# Fitting a minibinder to a patchwork of charges on PNKP

A surface that mixes acids, bases and exposed backbone poses an awkward chemical problem: a side chain that suits one spot may be repelled a short distance away. That was the situation on this target, a polynucleotide kinase PNKP phosphatase domain-containing protein, and the starting binder was a helical protein of 86 residues.

Target sequence: MKTIICDIDGTIFEYVKGGHYDLVYKNAKILPGVKEKFQEWEVKGCRIVLITGRRESVREVTERELRRNGIPFDMLIMGFADTGRVLINDINWKGKVKAHAVNMKRDEGFENINWEECEL

Starting binder: MRRRRRRRRRLRDDGDDFSFIKRFIRRFPRRLRQYSKVMSPDELREYIETYRRTGEKTFKEMGGNPRQLRLFLRAFNKIARRYRRR

Predicted structure:
Amino acid sequence: MKTIICDIDGTIFEYVKGGHYDLVYKNAKILPGVKEKFQEWEVKGCRIVLITGRRESVREVTERELRRNGIPFDMLIMGFADTGRVLINDINWKGKVKAHAVNMKRDEGFENINWEECEL
Amino acid sequence: MRRRRRRRRRLRDDGDDFSFIKRFIRRFPRRLRQYSKVMSPDELREYIETYRRTGEKTFKEMGGNPRQLRLFLRAFNKIARRYRRR
Repeated sequence: MKTIICDIDGTIFEYVKGGHYDLVYKNAKILPGVKEKFQEWEVKGCRIVLITGRRESVREVTERELRRNGIPFDMLIMGFADTGRVLINDINWKGKVKAHAVNMKRDEGFENINWEECEL
Repeated sequence: MRRRRRRRRRLRDDGDDFSFIKRFIRRFPRRLRQYSKVMSPDELREYIETYRRTGEKTFKEMGGNPRQLRLFLRAFNKIARRYRRR
């Protein structure tokens, strides 16, 4: 059982380029393989934290679109910076890494990711 | 000083049997209620069927543990019953 920390736009939903963010969130398009992988994580008992640069003002529509696409999550944390995210975590006393990062190409979805390298 | 808790060690080693199912039983009914507010009944039934297949595949791939699969299916079917077509 792990905690999954997962981005939204470009990662689970197709990235939409534009300056009118509120209008574009209403029709979020889920990327290939995302729904099945989230279901797998949920049946394994994983905790799922979604993180996003989207503003709090669009929380309601964001959560509705996540639910409309059947994406389970335990927390939605909004307002992240557009550039760069740094995860800082200890290693255990045996030197085992506890933090993993998957840096996928925007909009490719989940079908071609090697999850075993992240112990997923 | 500490009573030997063989059950506690087994639960940690077998934690998948109890940790995932307890969490699933608590959370999945809430998930389905939330989805029912934004999916049609037919869309929700299709989602539930896809979810069942994903769960079966997941526990078969986890070494074919028949106890985990039975726990999942029993809980899933009980929760999903209210969404079945008559």

All structures and outcomes here were computed rather than measured, so real binding may differ. In each trial, a script applied a set of swaps to the incumbent, the best design so far. Swaps always refer to the binder, and target residues are identified as such.

## Along the first and second helices

Trial 1 combined Q34E, Y35F and Y51M, and the binder's predicted hold on the target was stronger. E34 kept glutamine's contact with target R67 and added a salt bridge. F35 still lay against target R67 and G70 but also reached I71 and P72, a nonpolar stretch that plausibly suited a ring without a hydroxyl. M51 gave up tyrosine's hydrogen bond to target E42. No single swap could take the credit, and all three were carried forward.

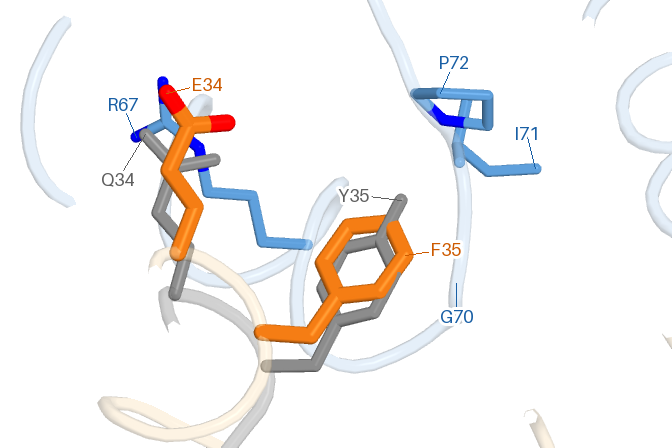
Y35F and Q34E beside target R67, G70, I71 and P72, with old side chains gray, new ones orange and target residues blue. Only one of the repeated predictions is pictured each time, with dashes for its possible hydrogen bonds; some don't hold up in repeat predictions, and the text doesn't count them.

In trial 2, the computed effect of R27Y, Y47V and M51L was a large reduction in binding. Binder R27 had formed salt bridges with target E42 and D74 and hydrogen bonds to the target backbone, whereas tyrosine merely grazed target R47. V47 and L51 also made less contact, so the damage may have been shared.

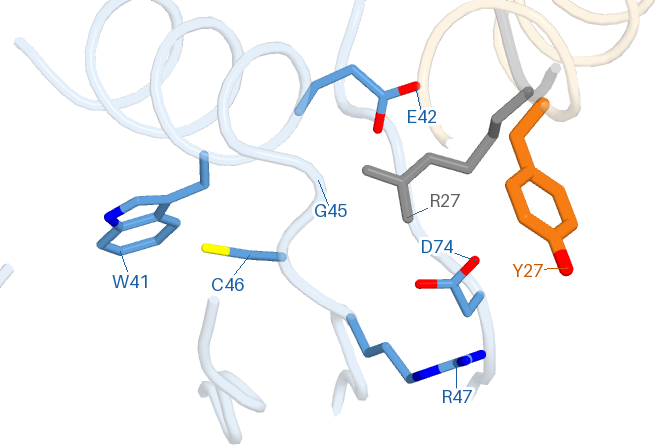
R27Y near target E42, C46, R47 and D74.

My read on the prediction for trial 3, with T50S, G55A and K57R: probably a gain in affinity. Glycine had scarcely reached target V43, while alanine's methyl group rested against it, a plausible nonpolar gain. S50 preserved the hydrogen bond to target Q39, and position 57 made no lasting contact before or after. This design became the incumbent.

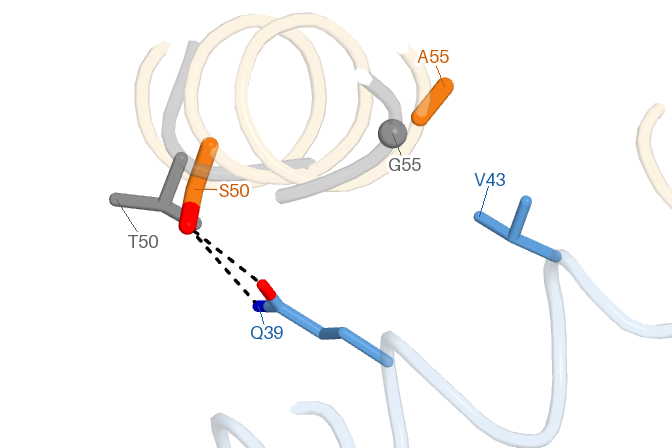
T50S and G55A with target Q39 and V43.

## Around the target's E42 and D74

With E34R, Y47R and F72L in trial 4, the modelled hold was weaker. The new arginine at 47 paired with target E42, but binder R27 lost its own salt bridge to that acid, suggesting competition. Meanwhile, R34 put a positive charge beside target R67, where glutamate had offered attraction.

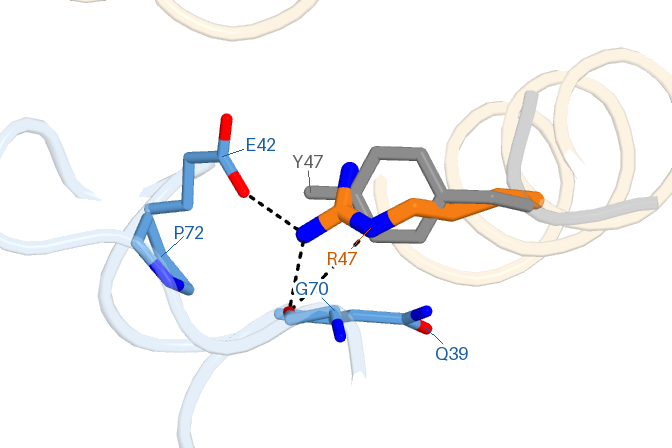
Y47R among target Q39, E42, G70 and P72.

Judged against the incumbent, trial 5's R31A, S50D and A55W sharply reduced predicted binding. Binder R31 had bridged target E42 and D74, lain against P72 and hydrogen-bonded to the backbone of F73. Alanine did none of this. A new salt bridge from D50 to target K35 evidently fell short of compensating, and the bulky W55 stayed on target V43.

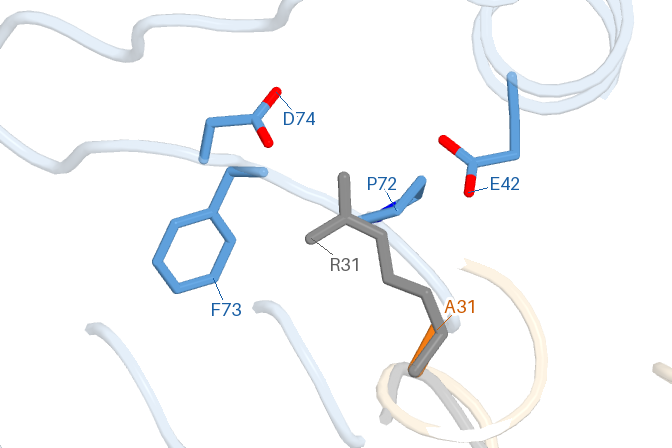
R31A opposite target E42, P72, F73 and D74.

Trial 6 brought R31F, E34R and Y47F, and I read the prediction as a large loss in affinity. F31 still covered target E42, P72 and F73, but a nonpolar ring could supply neither salt bridges nor the backbone hydrogen bond. R34 again faced a like charge, while F47 kept tyrosine's contacts.

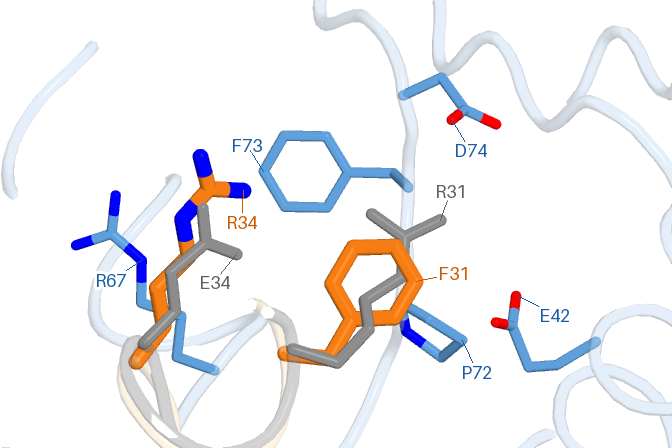
R31F and E34R with target E42, R67, P72, F73 and D74.

In trial 7's R31P, Y47V and T54N variant, the computed hold was much weaker. Proline only brushed target E42 and P72, and it also tends to disrupt helices. V47 lost most of tyrosine's contact, although N54 added a hydrogen bond to the backbone of target E36.

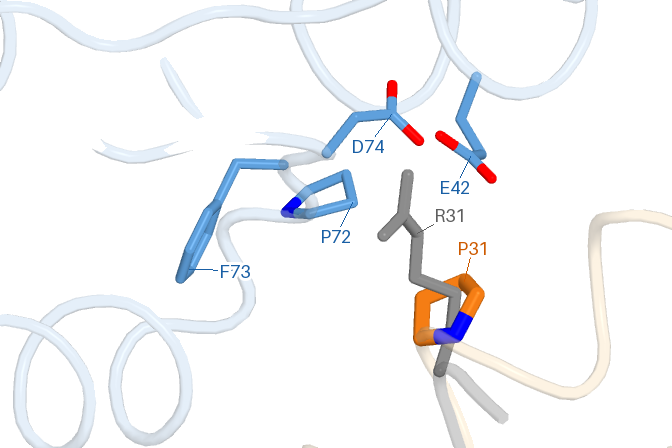
R31P beside target E42, P72, F73 and D74.

## The target's R67 and the adjoining loop

The expected effect of E34N, F35V and M62T in trial 8 was a reduction in binding. N34 lost the salt bridge to target R67, and V35 no longer reached the target's G70, I71 and P72, probably because valine was too short. T62 also retained little of methionine's contact with target K44.

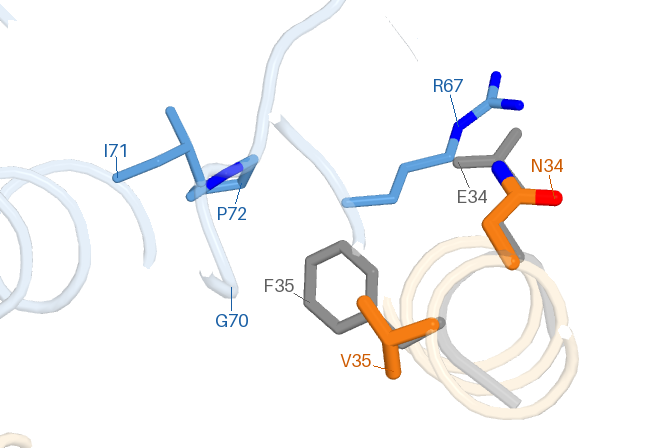
F35V and E34N with target R67, G70, I71 and P72.

For trial 9, with F20L, F35H and V38I, the prediction pointed to a large drop in affinity. Histidine gained a hydrogen bond to the backbone of target R67 but left I71 and P72, hinting that a polar ring was a poor substitute. L20 let go of target K44, and I38 of target R67.

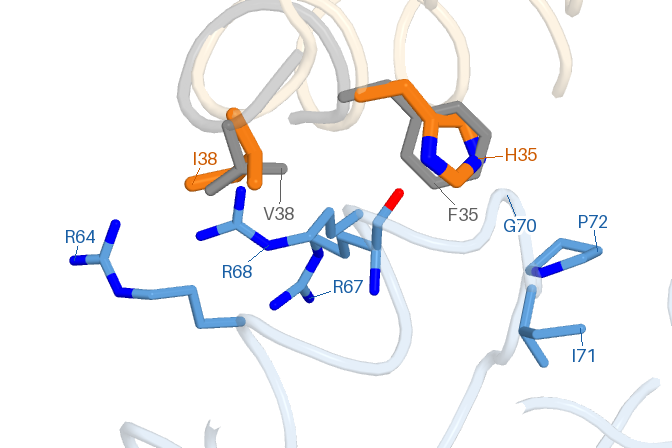
F35H and V38I near target R64, R67, R68 and the G70 to P72 loop.

## Across the first helix

Trial 10 made R31E, E34T and V38T, and the predicted grip was weaker. E31 set an acid beside target E42 in place of arginine's salt bridges, and T34 gave up the pairing with target R67. T38 gained hydrogen bonds to the backbone of target R67 and R68, which may have softened the loss.

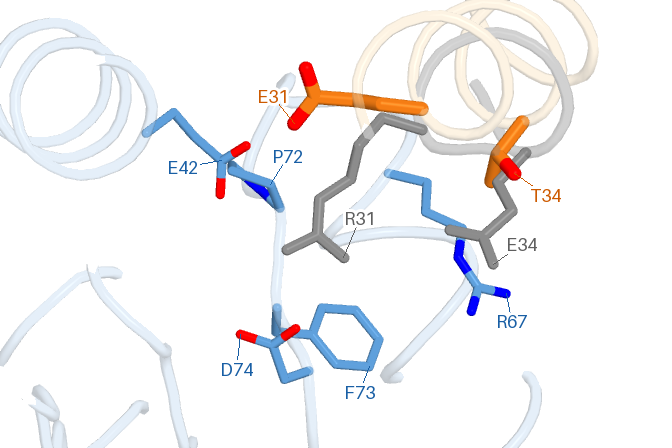
R31E and E34T with target E42, R67, P72 and D74.

In trial 11, the modelled effect of R27N, E34W and V38D was roughly neutral. N27 lost arginine's polar network, but W34 spread across target E63, L66, R67 and F73, and D38 took over the salt bridge to target R67. Gains in one area may have offset losses in the other. The incumbent stayed.

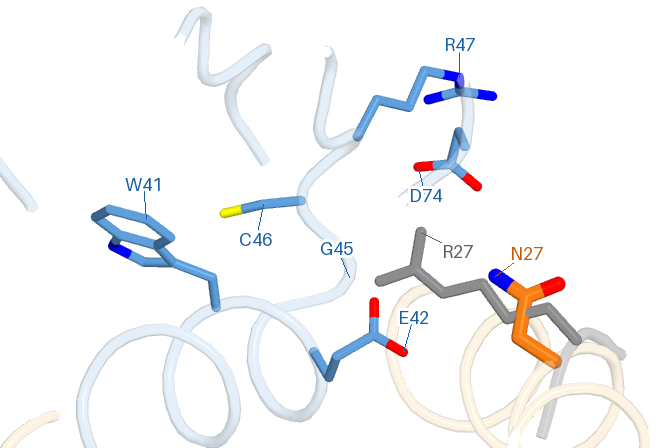
R27N near target E42, G45, C46 and D74.

My read on R27Y, R31Y and M62F in trial 12: probably a loss in predicted affinity. Y31 kept arginine's packing and hydrogen-bonded to target D74, Y27 leaned on target R47, and F62 remained on target K44. Neither tyrosine carried a charge, so the vanished salt bridges were the likely cost.

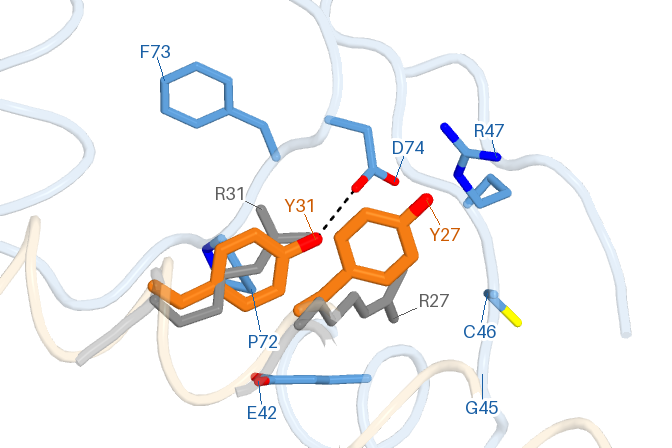
R31Y and R27Y with target E42, R47, P72, F73 and D74.

## Around the target's V43

With F24Y, E34Q and T58W in trial 13, the computed hold was weaker. Y24 and W58 touched the same target residues as their predecessors, so the extra bulk found no new partners. Binder M62 lost contact with target K44, and Q34 could not form the salt bridge to target R67.

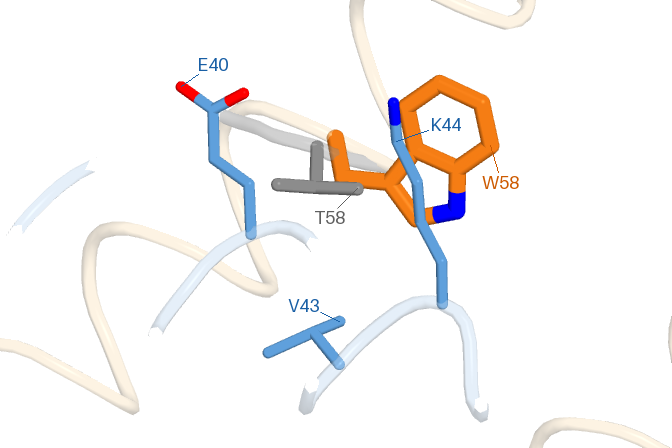
T58W beside target E40, V43 and K44.

Trial 14's F24M, E34V and F59L had about no effect on predicted binding, and the incumbent remained. M24 left target E42 but kept V43, which binder F59 had only grazed before its swap. V34 lost the salt bridge to target R67, and the contacts did not explain why the design tolerated that.

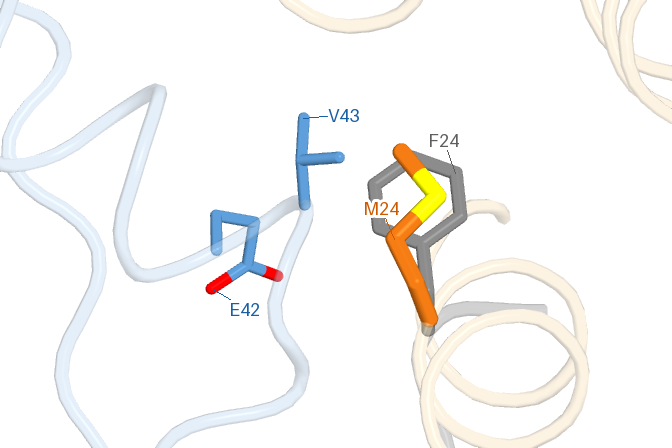
F24M with target E42 and V43.

## The target loop from G70 to D74

Trial 15 introduced R27Q, E34D and F35V, which I read as a probable loss in modelled affinity. D34 preserved the salt bridge to target R67, making the other swaps likelier causes. Q27 hardly reached the acids that arginine had engaged, and V35 again lost the target loop.

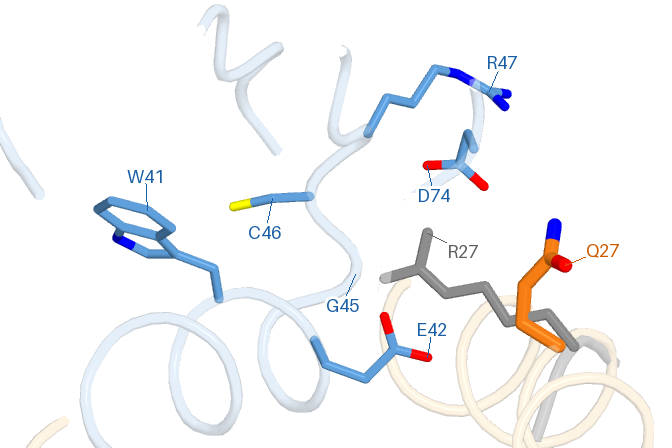
R27Q near target E42, G45, C46 and D74.

In trial 16's R30Q, E34D and F35Q variant, the expected hold was weaker. Binder R30 had been only a marginal contact, and D34 still paired with target R67. The clearest change was that Q35 lost target G70, I71 and P72, again suggesting that the ring mattered.

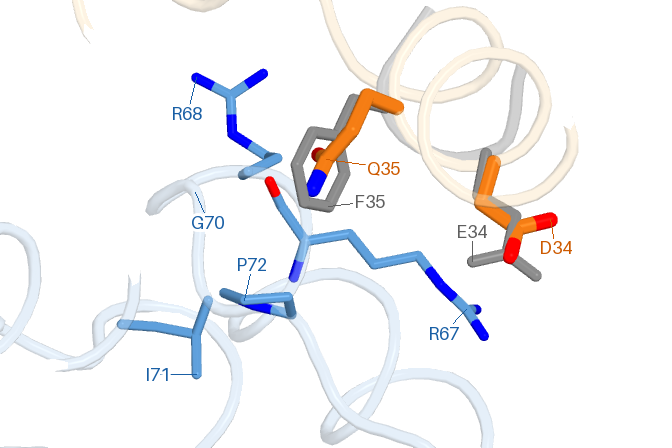
F35Q and E34D with target R67, G70, I71 and P72.

The computed effect of F24W, R27D and E34H in trial 17 was a large reduction in binding. D27 faced target D74 with a like charge, and binder R31 lost its contacts with target F73. W24 also slipped off target V43, and H34 made no salt bridge.

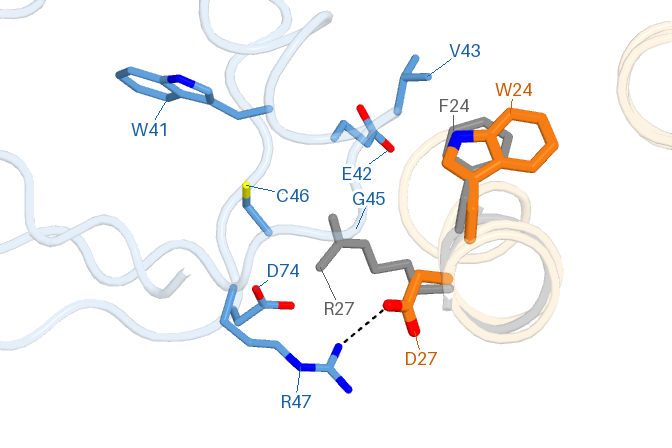
R27D and F24W among target E42, V43, R47 and D74.

For F24Y, F35L and F72M in trial 18, my read of the prediction was a large loss in affinity. L35 touched only target R67, suggesting that a nonpolar side chain needed the ring's shape to cover the loop. Y24 kept its partners, M72 lost a faint contact, and binder R23 and R27 lost hydrogen bonds to the target backbone. These changes did not clearly account for the size of the drop.

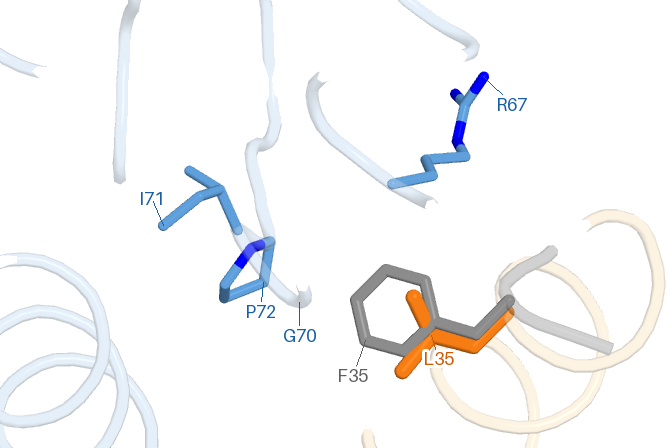
F35L beside target R67, G70, I71 and P72.

## The whole interface

The best design overall came from trial 3. It carried Q34E, Y35F, T50S, Y51M, G55A and K57R, and was predicted to bind better than the start, with a confidently modelled interface.

Final binder: MRRRRRRRRRLRDDGDDFSFIKRFIRRFPRRLREFSKVMSPDELREYIESMRRTAERTFKEMGGNPRQLRLFLRAFNKIARRYRRR

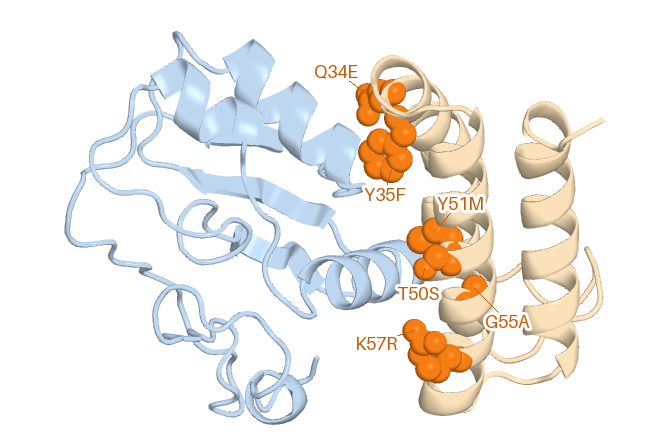
The final complex, with the target pale blue, the binder pale orange and side chains that differ from the start shown as orange spheres.

The predictions favored arginines at binder positions 27 and 31, where they could engage both the target's backbone and its acids E42 and D74. Every design that replaced R31 fared worse, and losing R27 was tolerated only alongside new contacts at 34 and 38. They also favored phenylalanine at 35, spanning the target's R67 and the G70 to P72 loop. An acid at 34 suited target R67, though designs with tryptophan or valine there held level.

On the second helix, the favored combination had alanine at 55 against target V43, methionine at 51, tyrosine at 47, and small hydroxyl side chains at 50 and 54 for target Q39. Because swaps came in groups, these individual preferences remain inferences. The predictions argued against acids at 27 or 31, arginine at 34, and smaller or more polar replacements for the ring at 35.